# A minibinder against the C-terminal domain of a bacterial AMP-binding enzyme

A proline set within a helix marked this site, its ring offering a small nonpolar surface close to charged side chains. The target was a bacterial protein containing an AMP-binding enzyme C-terminal domain, and the binder was a helical protein of 63 residues. Every structure and binding outcome here was computed, and none was measured.

Target sequence: MGDVAYRDPEGFYYICDRSVDMVISGGVNIYPAEIEAVLHEHPAVADAAVVGVPDDEWGESVKAVIQLRTGAMATSEELIQFCADRLAGYKKPRSIDFVEELPRDAAGKLLKRAIREPYWAGAGRLI

Starting binder: DELFERIFRELFKENGFDIKDYDFYYFLFKRYYEEYGKVSDEESLRRFLRQIFKFYKEVLSRQ

The two are predicted to dock like this:
């Protein structure tokens, strides 16, 4: 694997930081920062975070979590197409969630691990 | 850290999360606090945790 990994004392590998810096969908590496940059070009988008979420078909898929500008309107389909027009097709988000505000630290950095985790914790709650 | 625990407990209750999930969210949000840098003052800590609680509440309500 070309991902960030942690090897525990028993010799097993864990993928640690890859979850927020890269999405692997269908075996292909996709970088959230590239997609986030495109989404920020959309006039309706105030903020954007791109994360991998569980997907039965792809292993994980690209989701964009969007804060719209006050009074602005955009649909999931519009934003997905906007990305498809500006990126290779496999990189486009497969789903969009709209939120009122994305969490950021004091330096203005997205709390990407905190944004990603509810999508993965929800998938595991059946256990 | 007594400050983190006190503020977390207040916000956990304020946001209406189920008490059975308290330990899970406590340690999870504590890791975020440690990873993203501790803040020394109460108001900065409240802002930090409120953002995460608000986001979780919004996302989980859809599931």
């Amino acid at each position: 694997m070309g991902d960030v990994a942690y090897r525990d004392p028993e010799g097993f590998y864990y993928i640690c930081d890859r979850s927020v810096d890269m999405v692997i969908s269908g075996g292909v590496n996709i970088y959230p920062a590239e997609i986030e940059a495109v989404l920020h070009e959309h006039p309706a988008v105030a903020d954007a975070a791109v994360v991998g979420v569980p997907d039965d078909e792809w292993g994980e898929s690209v989701k964009a979590v969007i804060q719209l500008r006050t009074g602005a309107m955009a649909t999931s389909e519009e934003l997905i197409q906007f990305c498809a027009d500006r990126l290779a097709g496999y990189k486009k988000p497969r789903s969009i969630d709209f939120v009122e505000e994305l969490p950021r630290d004091a330096a203005g950095k997205l709390l990407k691990r905190a944004i990603r985790e509810p999508y993965w914790a929800g998938a595991g709650r059946l256990i | 850290d007594e400050l983190f625990e006190r503020i977390f407990r207040e916000l956990f209750k304020e946001n209406g999360f189920d008490i059975k999930d308290y330990d899970f969210y406590y340690f999870l949000f504590k890791r975020y606090y440690e990873e993203y840098g501790k803040v020394s003052d109460e108001e900065s800590l409240r802002r930090f945790l409120r953002q995460i609680f608000k986001f979780y509440k919004e996302v989980l309500s859809r599931q």

That proline, the target's Pro118, initially met Phe55, Tyr56 and Val59 of the binder's third helix. The binder's second helix lay along the target's Leu111 to Glu117. Each round was built on the best design so far, called the parent sequence, and compared with it.

## Round 1

Binder aspartate 21 to glutamate and isoleucine 52 to alanine gave a variant predicted to associate far less readily than the parent sequence. No reliable bound arrangement emerged. Asp21 had made no lasting contact, whereas Ile52 had rested against the target's Leu111. Shrinking it may have left a hydrophobic gap, although the two substitutions could not be separated. Neither was kept.

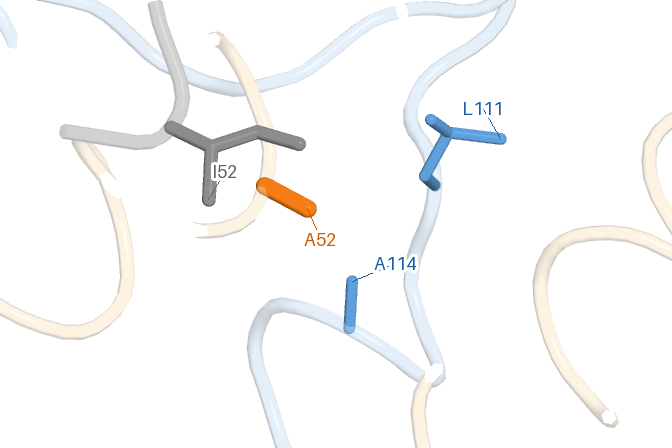
Binder isoleucine 52 to alanine near target Leu111 and Ala114, with the old side chain gray, the new one orange and target residues blue. Dashes in these pictures mark polar contacts in a single prediction; the text follows the consensus of the predictions, so the two can differ.

## Round 2

For binder tyrosine 32 to isoleucine and isoleucine 52 to valine, predicted binding went down. Ile32 still met the target's Arg113 and Ala114, but without an aromatic face. Val52, one carbon shorter than before, touched target Ala114 instead of Leu111. Smaller side chains probably filled this area less well, and the starting design remained the parent sequence.

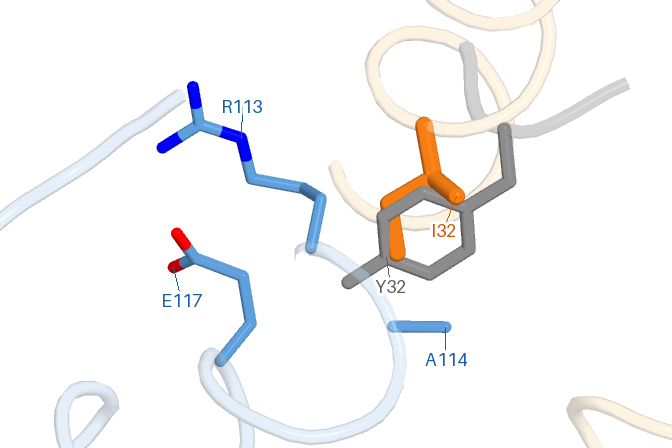
Binder tyrosine 32 to isoleucine beside target Arg113, Ala114 and Glu117.

## Round 3

Where binder glutamate 35 to glutamine and glutamate 58 to arginine were made, modelled affinity slipped. The salt bridge from position 35 to the target's Arg113 became a hydrogen bond from a neutral amide. Arg58 bonded to the backbone of target Phe98, giving up glutamate's contacts with Val99 and the Glu100 backbone. Weaker charge pairing or lost packing could have explained the decline. The pair was dropped.

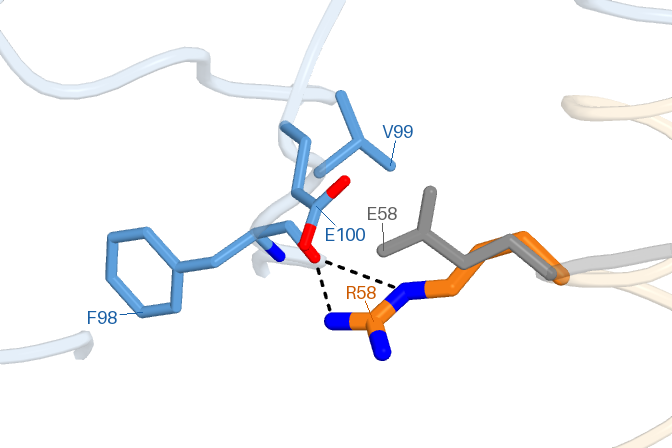
Binder glutamate 58 to arginine beside target Phe98, Val99 and Glu100.

## Round 4

Binder aspartate 21 to asparagine with leucine 28 to threonine was predicted to enhance affinity over the parent sequence. Asp21 had no stable partner, but Asn21 hydrogen-bonded to the backbone of the target's Arg125 and Leu126 and nestled against Leu126. An amide can donate hydrogen bonds to backbone carbonyls, which a charged carboxylate cannot. Thr28 only grazed target Glu117, where leucine had packed, while binder Tyr32 gained packing and a hydrogen bond there. Either change may have helped, and both entered the parent sequence.

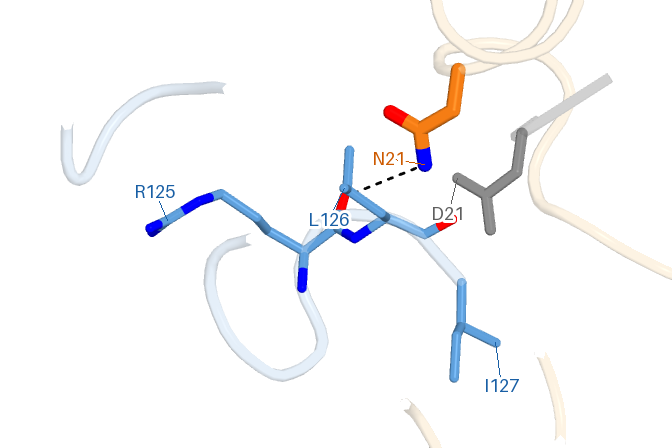
Binder aspartate 21 to asparagine beside target Arg125, Leu126 and Ile127.

## Round 5

The variant with binder glutamine 51 to threonine and serine 61 to lysine was expected to associate about as readily as the parent sequence. Thr51 gave up glutamine's hydrogen bond to the target's Arg104 backbone, but kept Pro103 and added contact with Glu101. Lys61 lost serine's marginal touch on target Ile127. A new salt bridge from binder Arg47 to target Glu101 may have offset the losses. The parent sequence stood.

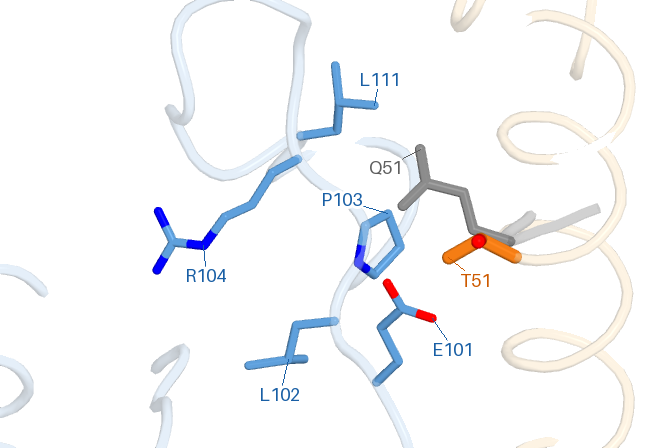
Binder glutamine 51 to threonine near target Glu101, Pro103 and Arg104.

## Round 6

With binder tyrosine 56 to valine and leucine 60 to isoleucine, computed binding fell. Val56 scarcely reached the target's Pro118, which tyrosine had covered. Ile60 kept target Ile127 but lost Pro118, and binder Phe55 also came off that ring. Proline packs well against aromatic faces, so uncovering it was a plausible cost. Both substitutions were discarded.

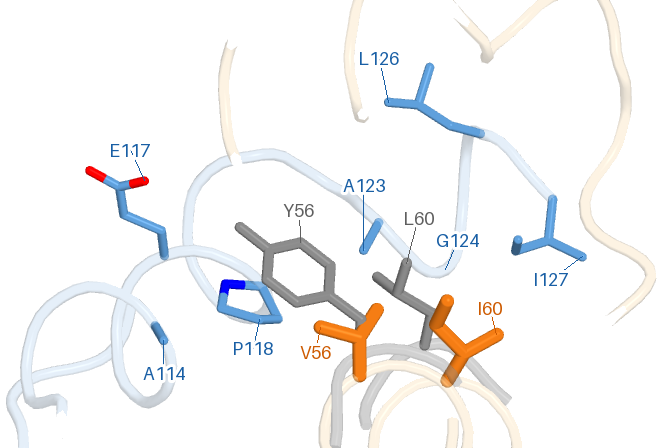
Binder tyrosine 56 to valine and leucine 60 to isoleucine near target Pro118 and Ile127.

## Round 7

With binder tyrosine 56 to tryptophan and glutamate 58 to methionine in place, predicted affinity climbed. Trp56 kept the target's Pro118, extended onto Glu117 and hydrogen-bonded to the Ala114 backbone, as suited a broad ring with an NH donor. Met58 lost the bond to the target's Glu100 backbone but retained Val99, removing a negative charge from an acidic neighborhood. Binder Phe55 also reached target Tyr119, and binder Asp18 formed a backbone-to-backbone hydrogen bond with target Ile127. The pair joined the parent sequence with the credit shared.

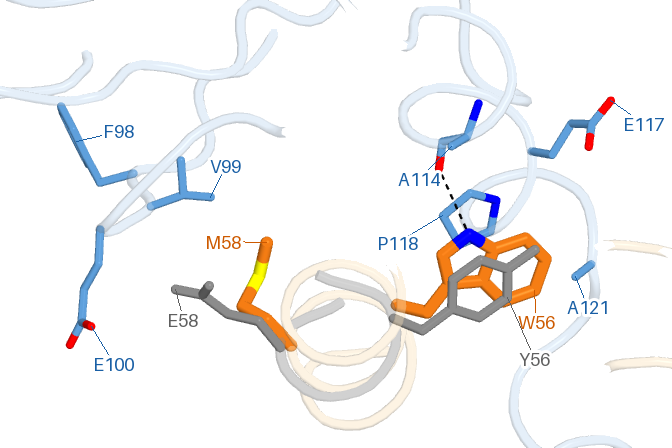
Binder tyrosine 56 to tryptophan and glutamate 58 to methionine near target Val99, Ala114, Glu117 and Pro118.

## Round 8

Binder lysine 38 to glycine with phenylalanine 48 to tryptophan was predicted to reduce affinity. Loop position 38 had no stable target contact either way. Trp48 kept the target's Leu111 and added a hydrogen bond to the Arg104 backbone. However, binder Tyr36 lost its bonds to the backbone of target Lys112 and Arg113, and binder Asp18 released Ile127. The bulkier ring or more flexible loop may have unsettled these contacts. Neither was retained.

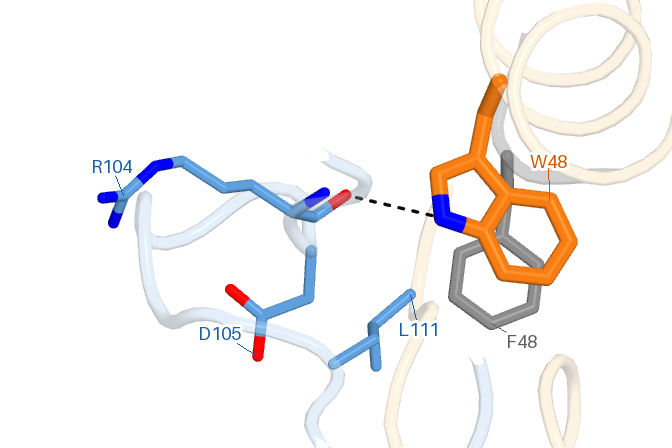
Binder phenylalanine 48 to tryptophan beside target Arg104, Asp105 and Leu111.

## Round 9

Binder asparagine 21 to aspartate and tryptophan 56 to phenylalanine yielded a variant predicted to associate much less readily. Asp21 lost asparagine's hold on the target's Arg125 and Leu126. Phe56 lay against target Ala114 and Pro118, but no longer met Glu117 or bonded to the backbone. Both substitutions removed hydrogen-bond donors, a likely reason for the large decline, and the parent sequence was unchanged.

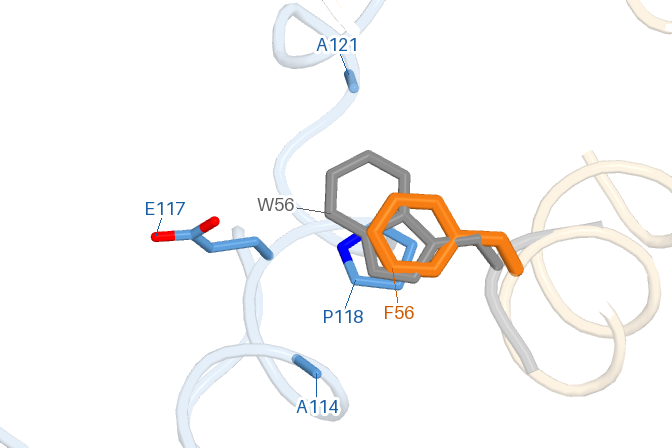
Binder tryptophan 56 to phenylalanine beside target Ala114, Glu117 and Pro118.

## Round 10

For binder phenylalanine 24 to tyrosine and glycine 37 to alanine, modelled binding was down. Tyr24 kept the target's Leu126 and added Pro9, while position 37 stayed clear of the target. The binder's Asp18 bond to Ile127 and its Arg31 salt bridge to Glu117 disappeared. Local contacts did not explain the result, though alanine may have strained a loop suited to glycine. The pair was set aside.

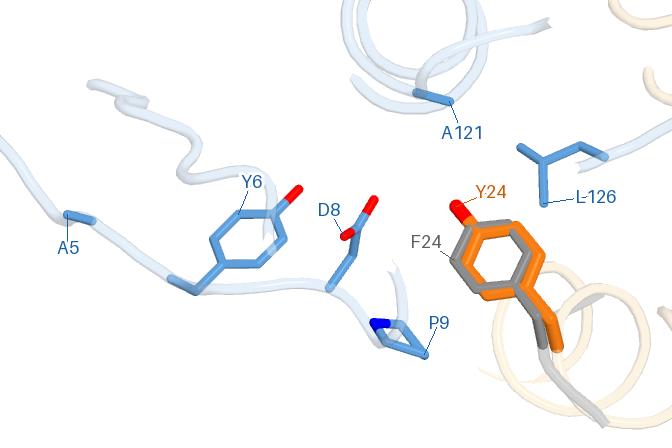
Binder phenylalanine 24 to tyrosine near target Tyr6, Pro9 and Leu126.

## Round 11

Where binder tyrosine 25 to isoleucine and arginine 31 to isoleucine were introduced, expected affinity dropped. Tyr25 had packed against the target's Leu126 and bonded to its backbone, and Arg31 had formed a salt bridge with target Glu117. Neither isoleucine found a lasting partner, probably lacking both the reach and the polar groups. Neither was carried forward.

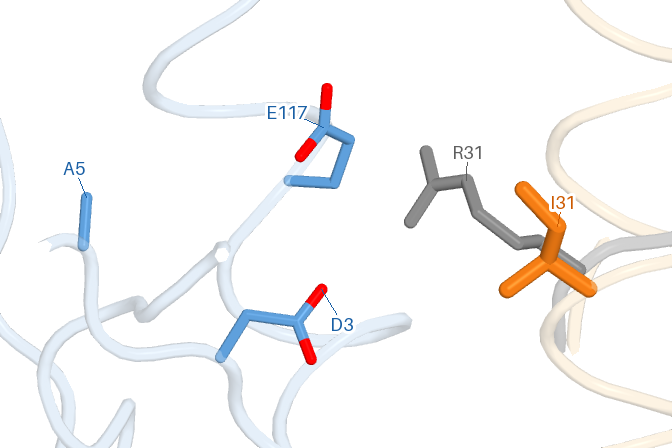
Binder arginine 31 to isoleucine near target Asp3, Ala5 and Glu117.

## Round 12

Binder tyrosine 36 to phenylalanine with leucine 60 to valine was predicted to lower affinity. Phe36 stayed on the target's Leu111 and touched Asp105, but without a hydroxyl it lost the bonds to the Lys112 and Arg113 backbone. The shorter Val60 retained target Ile127 and lost Ala123. Either loss could have mattered, and the parent sequence stayed.

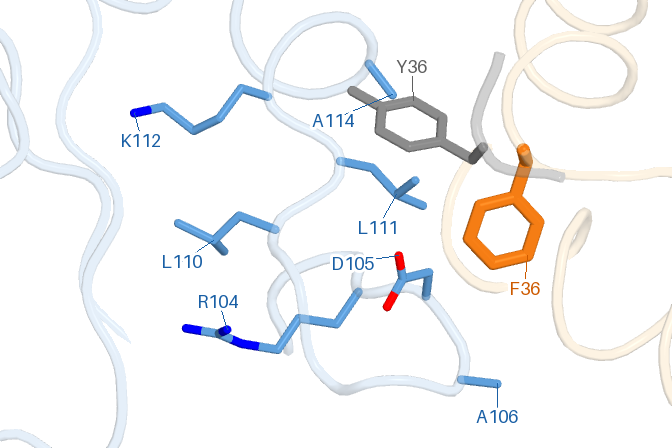
Binder tyrosine 36 to phenylalanine near target Asp105, Leu111 and Lys112.

## Round 13

The variant with binder phenylalanine 24 to glutamine and glutamine 51 to glutamate was predicted to associate far less readily, and the binder shifted on the target. Gln24 lost the ring's contact with target Leu126. Glu51 left target Pro103 and Arg104 and sat against the like-charged Glu101. Since threonine had been tolerated at 51 in round 5, repulsion and lost hydrophobic packing seemed likelier causes than the missing Arg104 hydrogen bond. The pair was rejected.

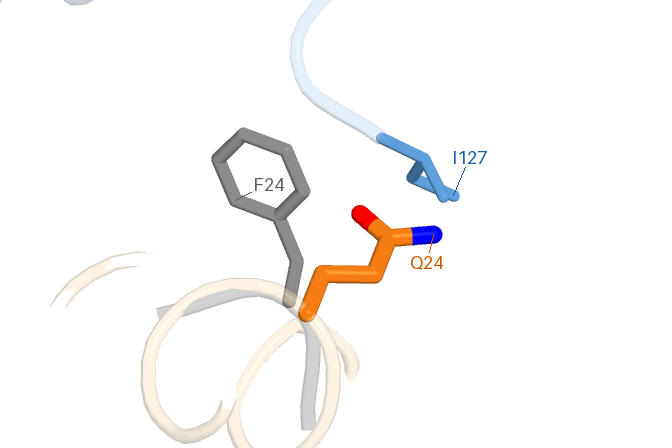
Binder phenylalanine 24 to glutamine near target Ile127, with the old binder laid onto the new pose.

## Round 14

With binder isoleucine 52 to leucine and phenylalanine 55 to serine, computed binding went sharply down. Phe55 had filled a hydrophobic pocket formed by the target's Val65, Val99, Pro103, Ile115, Pro118 and Tyr119, whereas Ser55 only brushed Pro118. Leu52 lost target Leu111 and hardly met Ala114, and the binder moved. The emptied pocket was the likeliest cause, though it was not tested alone. Both were dropped.

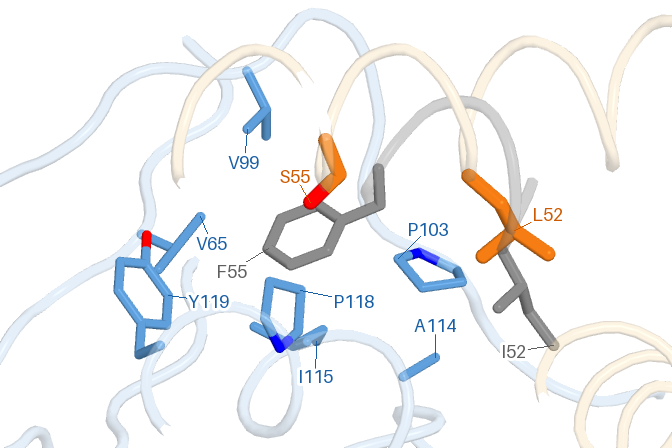
Binder phenylalanine 55 to serine and isoleucine 52 to leucine near target Val65, Val99, Pro103, Ala114, Ile115, Pro118 and Tyr119.

## Round 15

Where binder tyrosine 32 to tryptophan and glutamine 63 to tryptophan were made, modelled affinity fell steeply. Trp32 still covered the target's Arg113, Ala114 and Glu117 but lost the hydrogen bond to Glu117, and binder Arg31 lost its salt bridge there. Trp63 traded target Ala123 for packing and a backbone bond at Tyr119. That gain apparently could not offset the losses, and the parent sequence held.

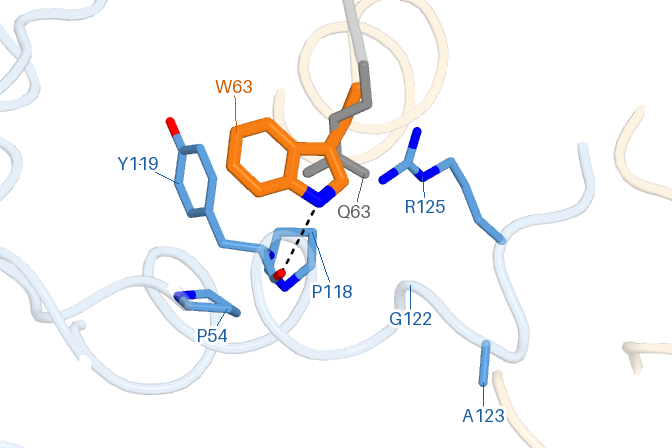
Binder glutamine 63 to tryptophan near target Pro118, Tyr119 and Ala123.

## Round 16

Binder phenylalanine 24 to histidine with phenylalanine 48 to methionine was predicted to weaken affinity. His24 lost the target's Leu126, as glutamine had, suggesting that this contact needed a nonpolar ring. The more flexible Met48 kept target Leu111 and added Asp105. Binder Arg31 also ended up near the like-charged target Arg113. Neither substitution was kept.

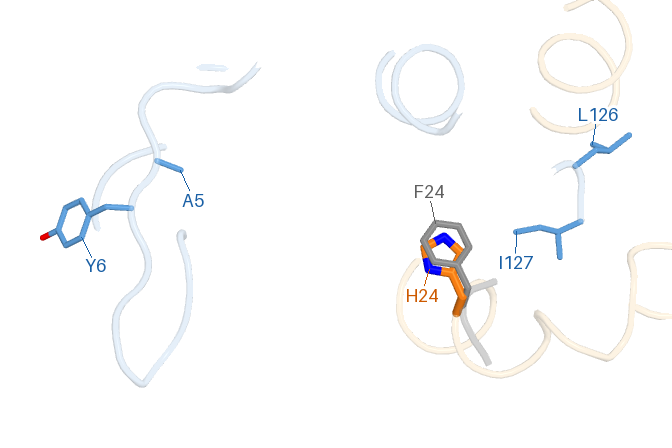
Binder phenylalanine 24 to histidine near target Tyr6, Leu126 and Ile127.

## Round 17

Binder tyrosine 32 to phenylalanine and glutamine 63 to glutamate gave a variant expected to associate much less readily. Phe32 preserved the packing on the target's Arg113, Ala114 and Glu117 but could not hydrogen-bond to Glu117. Glu63 lost target Ala123, and binder Asp18 released Ile127. The echo of round 15 suggested a role for the tyrosine hydroxyl, but both rounds also changed position 63. The pair was discarded.

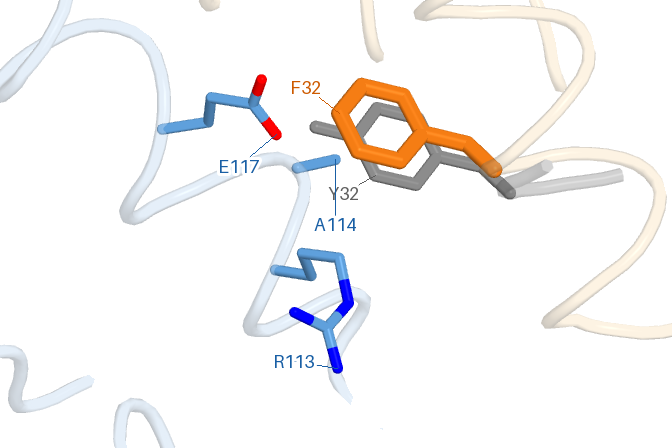
Binder tyrosine 32 to phenylalanine beside target Arg113, Ala114 and Glu117.

## What the predictions favored

The best design came from round 7 and carried aspartate 21 to asparagine, leucine 28 to threonine, tyrosine 56 to tryptophan and glutamate 58 to methionine. It had a confidently modelled interface and was predicted to bind far better than the start.

Final binder: DELFERIFRELFKENGFDIKNYDFYYFTFKRYYEEYGKVSDEESLRRFLRQIFKFWKMVLSRQ

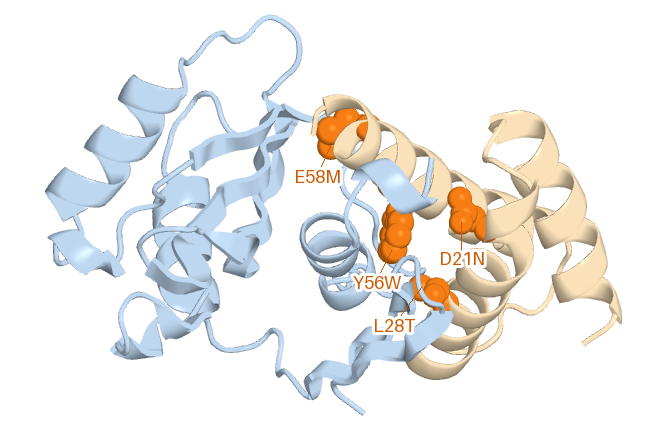
The whole final complex, with the target pale blue, the binder pale orange and side chains that differ from the start as orange spheres.

Because substitutions came in pairs, preferences at single positions remained inferences. The predictions favored a hydrophobic center: binder Phe55 in the pocket between target Val99 and Pro118, Ile52 and Phe48 on target Leu111, Met58 on Val99, and Leu60 reaching Ala123 and Ile127. Binder Phe24 supplied a nonpolar ring for target Leu126.

Around that center, they favored side chains that both packed and donated hydrogen bonds. These were binder Trp56 across target Pro118 and the Ala114 backbone, Asn21 and Tyr25 at the Leu126 backbone, Tyr36 at the Lys112 and Arg113 backbone, and Tyr32 at Glu117. Complementary charges suited the rim, with binder Arg31 facing target Glu117 and binder Glu35 facing Arg113.

The predictions argued against shrinking binder positions 52, 55, 56 or 60, removing the donors at 21, 25, 32, 36 or 56, making 24 polar, or placing an acid at 51 beside target Glu101. They also argued against adding bulk for a new contact when established hydrogen bonds were lost in exchange.